A nanobody against a DUF1659 domain-containing protein

The target was a DUF1659 domain-containing protein from Tissierellia.

Target sequence: MAVIANQADSKLKLVFNAGLDEENKDIMKNKTFANVKPAVTNDNLYNLAVSMSDLQSYTLSKIVRYEEYQLSNEI

Starting nanobody, numbered sequentially along the chain: DVQLQASGGGSVQAGGSLRLSCVASQNLSRFNTVGWYRQVPGSQRERVALIFNTYPKYAGSVEGRFTISRDNAKNSIYLQMNNLKPEDSAVYYCRALSDDGYWGQGTQVTVSS

Modelled complex:
Amino acid sequence: MAVIANQADSKLKLVFNAGLDEENKDIMKNKTFANVKPAVTNDNLYNLAVSMSDLQSYTLSKIVRYEEYQLSNEI
Amino acid sequence: DVQLQASGGGSVQAGGSLRLSCVASQNLSRFNTVGWYRQVPGSQRERVALIFNTYPKYAGSVEGRFTISRDNAKNSIYLQMNNLKPEDSAVYYCRALSDDGYWGQGTQVTVSS
Repeated sequence: MAVIANQADSKLKLVFNAGLDEENKDIMKNKTFANVKPAVTNDNLYNLAVSMSDLQSYTLSKIVRYEEYQLSNEI
Repeated sequence: DVQLQASGGGSVQAGGSLRLSCVASQNLSRFNTVGWYRQVPGSQRERVALIFNTYPKYAGSVEGRFTISRDNAKNSIYLQMNNLKPEDSAVYYCRALSDDGYWGQGTQVTVSS
């Protein structure tokens, strides 16, 4: 039995700091983009994230890439 | 885990300048976002300036007057504060953000008219 992994599209998650709550804890806002082609480089995603950050007032906290692999039995 | 030590506060007359420094006990480069907050007694802490890697953002009330910088080689965060106003009087806190975020102890800035 041979299990193979097929790479699916990636997701890009941007985490923004939207300020502090009344207990001085961070308020985080996430924005996730699906359907990121697997071949897109991390450099490209990073530059895109920074550009998108410039369009809004919250400060970036993290840039996260999720990769997905779908497992199947080809024979 | 990370200790942050802020310094450079003090008293200055309106129109003056101060430079705040914050030294991290560990490698500052592990934090994407670092910066400065301030608090007056009885109010919530407010963001003053944050820098994501090399990209700064400022509160509107300080933009054009304050400049944030970081020097990862020295594990240091700086805030250059020019043209200070009495409204800028507060305790200033440095911060390094990650999953949990870390606060420094405050340094008092007092601007007299």

All structures and binding effects described here came from computation, not measurement.

For the first candidate, F52->N + N53->S, the predicted verdict on binding was unfavorable. In the binder's CDR2, F52 had rested against target Y46, L60, S61 and I63, while N53 hydrogen-bonded to Y46. With both shortened, the complex could not be modelled reliably. Losing the aromatic ring was a plausible cause, though the replacements were not tested separately.

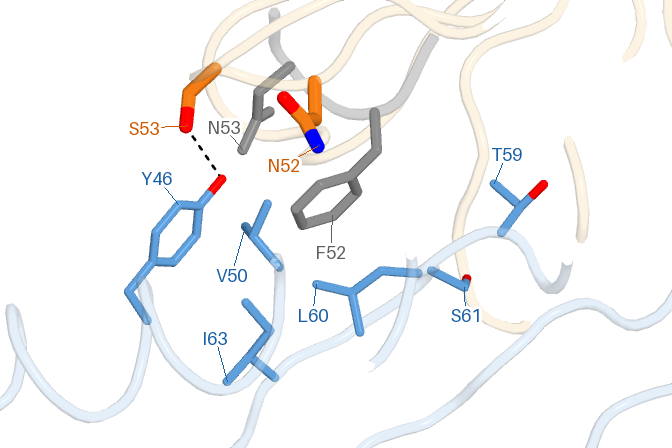
F52->N + N53->S near target Y46, L60 and I63, with old side chains gray, new ones orange and target residues blue. Here and below, any dashes link polar atoms that lie close in one sampled model; the text goes by what most predictions agree on, which may be fewer bonds.

The computed effect of K57->E on binding was negative. This CDR2 lysine had hydrogen-bonded to the backbone of target S53, Q56 and Y58, where a helix gives way to a loop, and to the S53 side chain. Glutamate cannot donate hydrogen bonds to backbone carbonyls, which may explain why no dependable pose emerged.

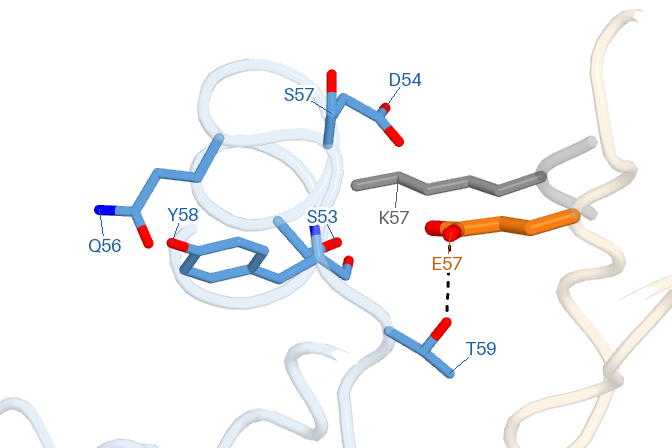
K57->E beside target S53, Q56 and Y58.

Binding after R30->S + Y55->H was predicted to be stronger. Neither residue at CDR1 position 30 touched the target consistently. In CDR2, histidine preserved the tyrosine's packing on target V50 and added a hydrogen bond to target Y46. The smaller ring may have suited this helix face, but its contribution was not isolated. Both replacements entered the working design.

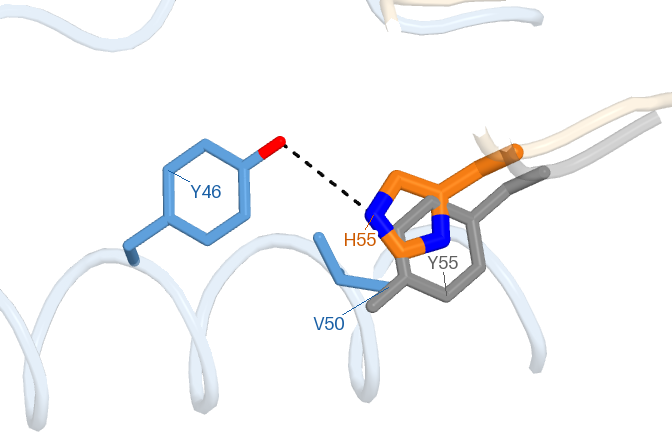
Y55->H beside target Y46 and V50.

Owing to N53->D + S98->D, the modelled complex strengthened. Binder D53 hydrogen-bonded to target Y46 as the asparagine had, while position 98 in CDR3 still only grazed target D26. Binder H55 lost its bond to Y46. A carboxylate may be a better acceptor for the tyrosine hydroxyl, but the contacts did not establish the source of the gain. Both aspartates were carried forward.

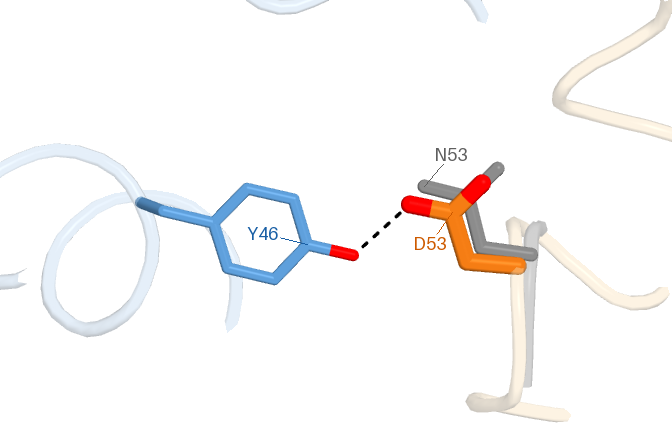
N53->D beside target Y46.

The L50->I variant, modelled with the target, was seemingly a weaker binder. Either side chain at this CDR2 position packed against target T59, but the salt bridge from binder D99 to target K62 disappeared. Branching closer to the backbone may have shifted the fit. The working design retained leucine.

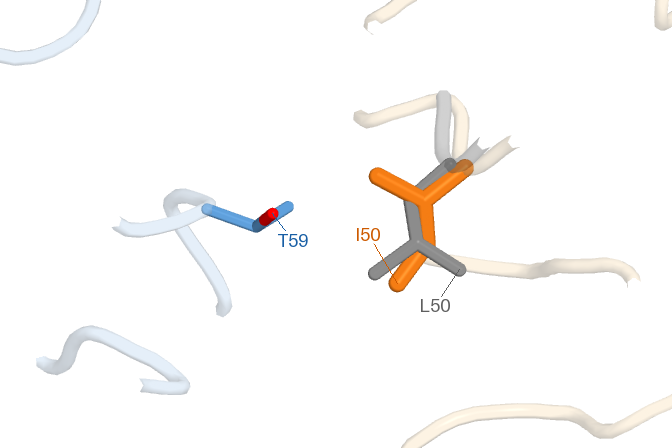
L50->I beside target T59.

Introducing K57->Y + R95->H brought a decline in predicted binding. Tyrosine gave up the lysine's hydrogen bonds and merely brushed target V50 and D54. In CDR3, the salt bridge from R95 to target D26 became a histidine hydrogen bond. New contacts from binder N32 to the target's S61 backbone, and from binder H55 to target Y46, apparently could not compensate.

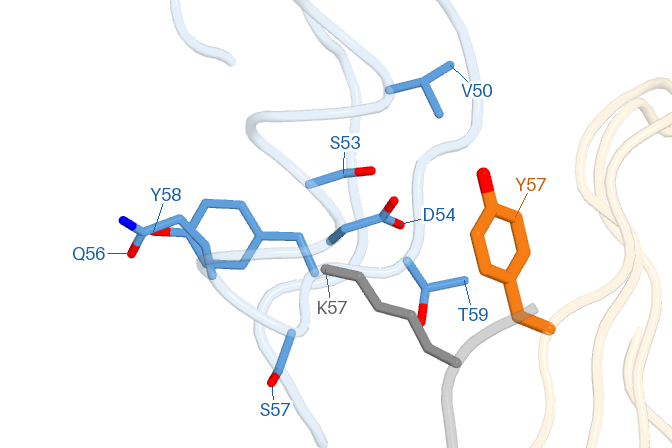
K57->Y near target V50, S53 and D54.

For F52->I + K57->H, the computed verdict was strongly unfavorable. The candidate had no trustworthy pose. It removed both the ring lying against target Y46, L60 and I63 and the amine reaching the target backbone, so either loss could have been responsible.

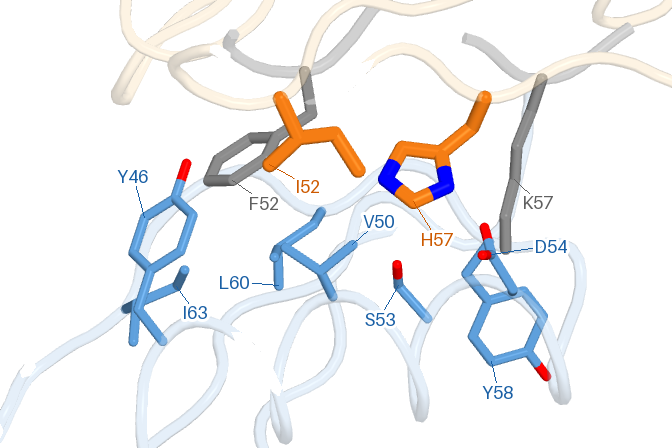
F52->I + K57->H near target Y46, S53, Y58 and I63.

The predicted effect of N32->D + K57->R was negative. Position 32 in CDR1 remained at the margin of target S61. Arginine kept the bonds to target S53 and Y58, packed on D54 and T59, and formed a salt bridge with D54, but missed the Q56 backbone. Binder R47 also gained a bond to target N17. Lysine's compact amine may fit the carbonyls better than a broad guanidinium group, although the new aspartate could also have been costly.

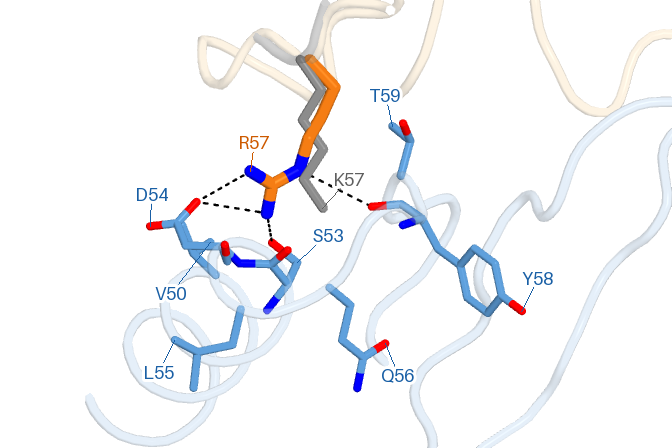
K57->R near target S53, D54, Q56 and Y58.

Binding after F52->I + G101->A was expected to be much weaker. G101 in CDR3 had scarcely contacted target D26, whereas binder F52 had been well packed, and the candidate could not be placed with confidence. Isoleucine's greasy but branched side chain may be a poor substitute for a flat ring, though alanine could also have strained CDR3.

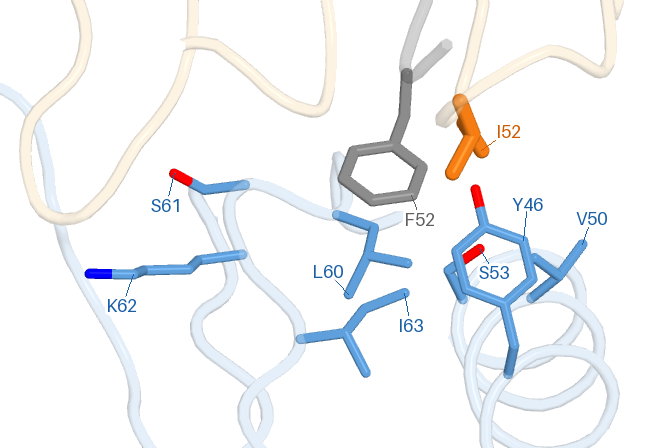
F52->I near target Y46, L60, S61 and I63.

Owing to K57->V + D99->S, the modelled complex weakened greatly. Valine, short and nonpolar, only skimmed target T59 and made none of the lysine's hydrogen bonds. Serine in CDR3 lost the salt bridge to target K62. A new bond from binder D98 to target S61 seemed small recompense.

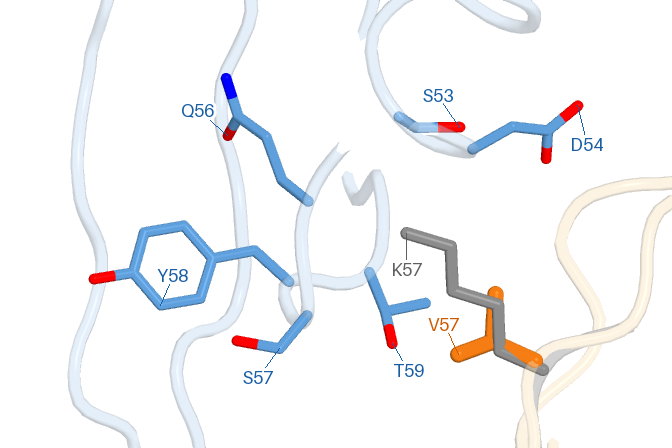
K57->V near target S53, Q56, Y58 and T59.

The F52->Y + D99->N variant was, in the model, about the same as a binder. Tyrosine packed on the same target residues as phenylalanine, while asparagine lost the bridge to target K62 and found no lasting partner. Unless opposing effects cancelled, the added hydroxyl was tolerated and the bridge was dispensable. That would point to the lysine as the main loss in the preceding candidate. The working design stayed unchanged.

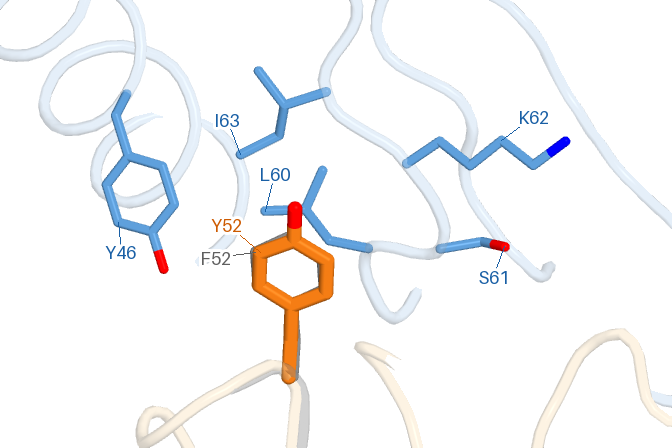
F52->Y near target Y46, L60, S61 and I63.

Introducing K57->L + R95->Y produced a steep decline in computed binding. No reliable pose was found. Leucine had no donor for the target's backbone carbonyls, and tyrosine had no charge to pair with target D26, so two polar anchors were probably lost together.

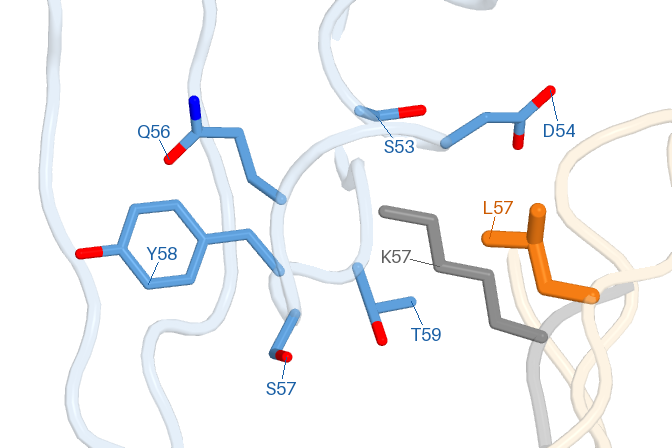
K57->L beside target S53, Q56 and Y58.

For D53->M + R95->Q, the predicted verdict was strongly unfavorable. Methionine packed on target Y46 in place of a hydrogen bond, and glutamine reduced the salt bridge with target D26 to a neutral hydrogen bond. Binder R45 gained contacts with target L20 and N24, and binder H55 bonded to Y46. However, binder F52, H55 and K57 lost contacts with target S61, V50 and the S53 backbone, respectively, suggesting that CDR2 sat less snugly.

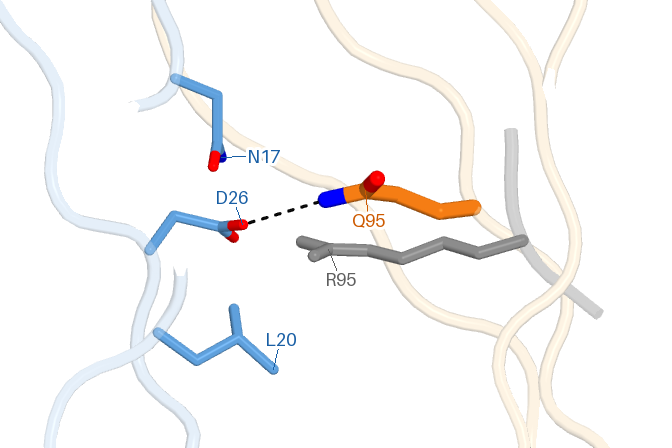
R95->Q near target N17, L20 and D26.

The modelled effect of F52->W + L97->N on binding was negative. Tryptophan preserved the ring's packing and added a bond to the target's S61 backbone. In CDR3, position 97 traded packing on target N17 for a hydrogen bond to target D26, and binder H55 again bonded to target Y46. Yet binder T33 and K57 lost their bonds to the backbone of target L60 and Q56, respectively. The larger ring may have displaced its neighbors, though the asparagine could share the blame.

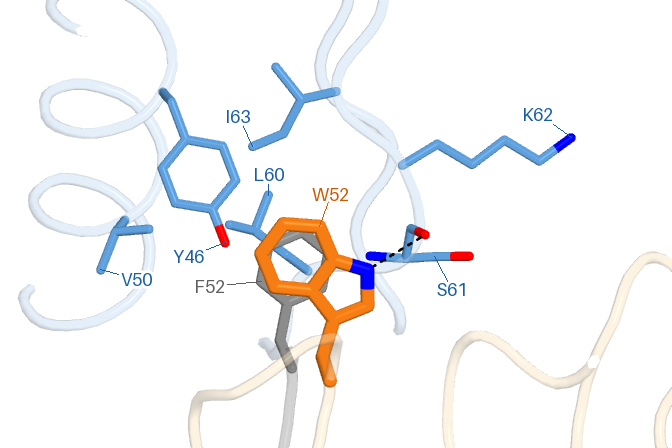
F52->W near target Y46, L60, S61 and I63.

Binding after T33->K was predicted to be stronger. This CDR1 threonine had hydrogen-bonded to the backbone of target L60. Lysine instead bonded to the backbone of S61, next along the strand, and packed against that residue. In the binder's framework, Q44, R45 and R47 gained contacts with target E22, L20 and N17, respectively. The longer side chain may have let the whole binding face settle more closely, and K33 joined the working design.

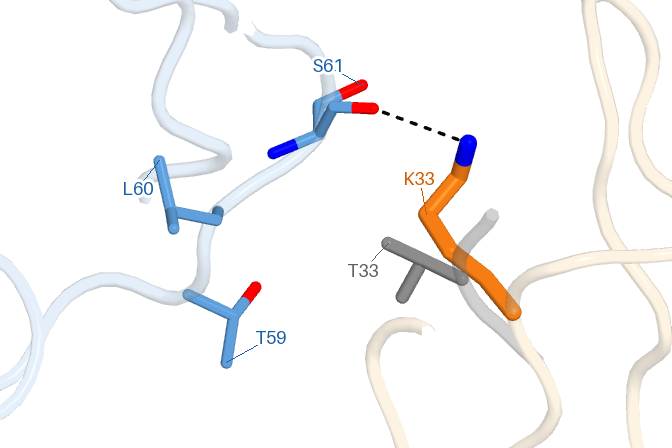
T33->K beside target T59, L60 and S61.

Owing to L50->F + F52->Q, the computed complex weakened sharply. Leucine had packed on target T59 and phenylalanine on the patch around target L60 and I63, but the candidate had no credible pose. A ring at binder position 50 apparently could not replace the one at 52, and may itself have been too bulky.

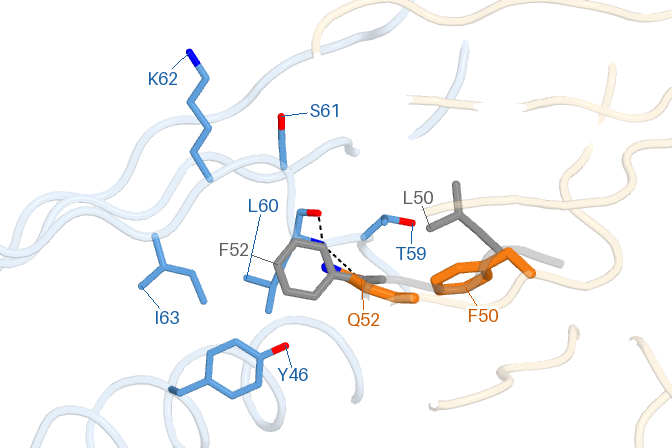
L50->F + F52->Q near target Y46, T59, L60 and I63.

The best design overall carried R30->S + T33->K + N53->D + Y55->H + S98->D. It had a confidently modelled interface and was predicted to bind far better than the starting nanobody.

Final sequence: DVQLQASGGGSVQAGGSLRLSCVASQNLSSFNKVGWYRQVPGSQRERVALIFDTHPKYAGSVEGRFTISRDNAKNSIYLQMNNLKPEDSAVYYCRALDDDGYWGQGTQVTVSS

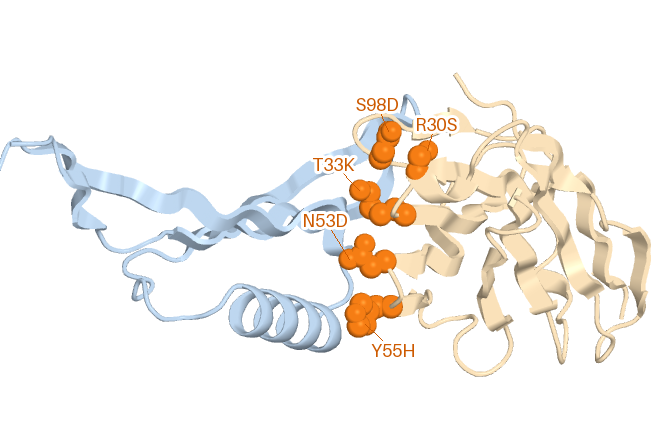
The final complex, with the target pale blue, the binder pale orange and side chains differing from the start as orange spheres.

Against this target, the predictions favored an interface centered on CDR2. Binder position 52 called for phenylalanine, or perhaps tyrosine, against target Y46, L60, S61 and I63, and position 57 for lysine to bond to the backbone of target S53, Q56 and Y58. Around them, the preferred binder residues were leucine at 50 on target T59, aspartate at 53 and histidine at 55 by target Y46, lysine at 33 reaching target S61, and arginine at 95 paired with target D26. Framework Y37, R45 and W103 covered target L20 but were never varied, while the charge on binder D99 appeared optional.

The predictions argued against isoleucine at 50, nonaromatic or oversized residues at 52, and any tested substitute for binder K57 or R95, although most of that evidence came from paired replacements. They also suggested that a new hydrogen bond or salt bridge was seldom worth disturbing the backbone bonds already in place at 57.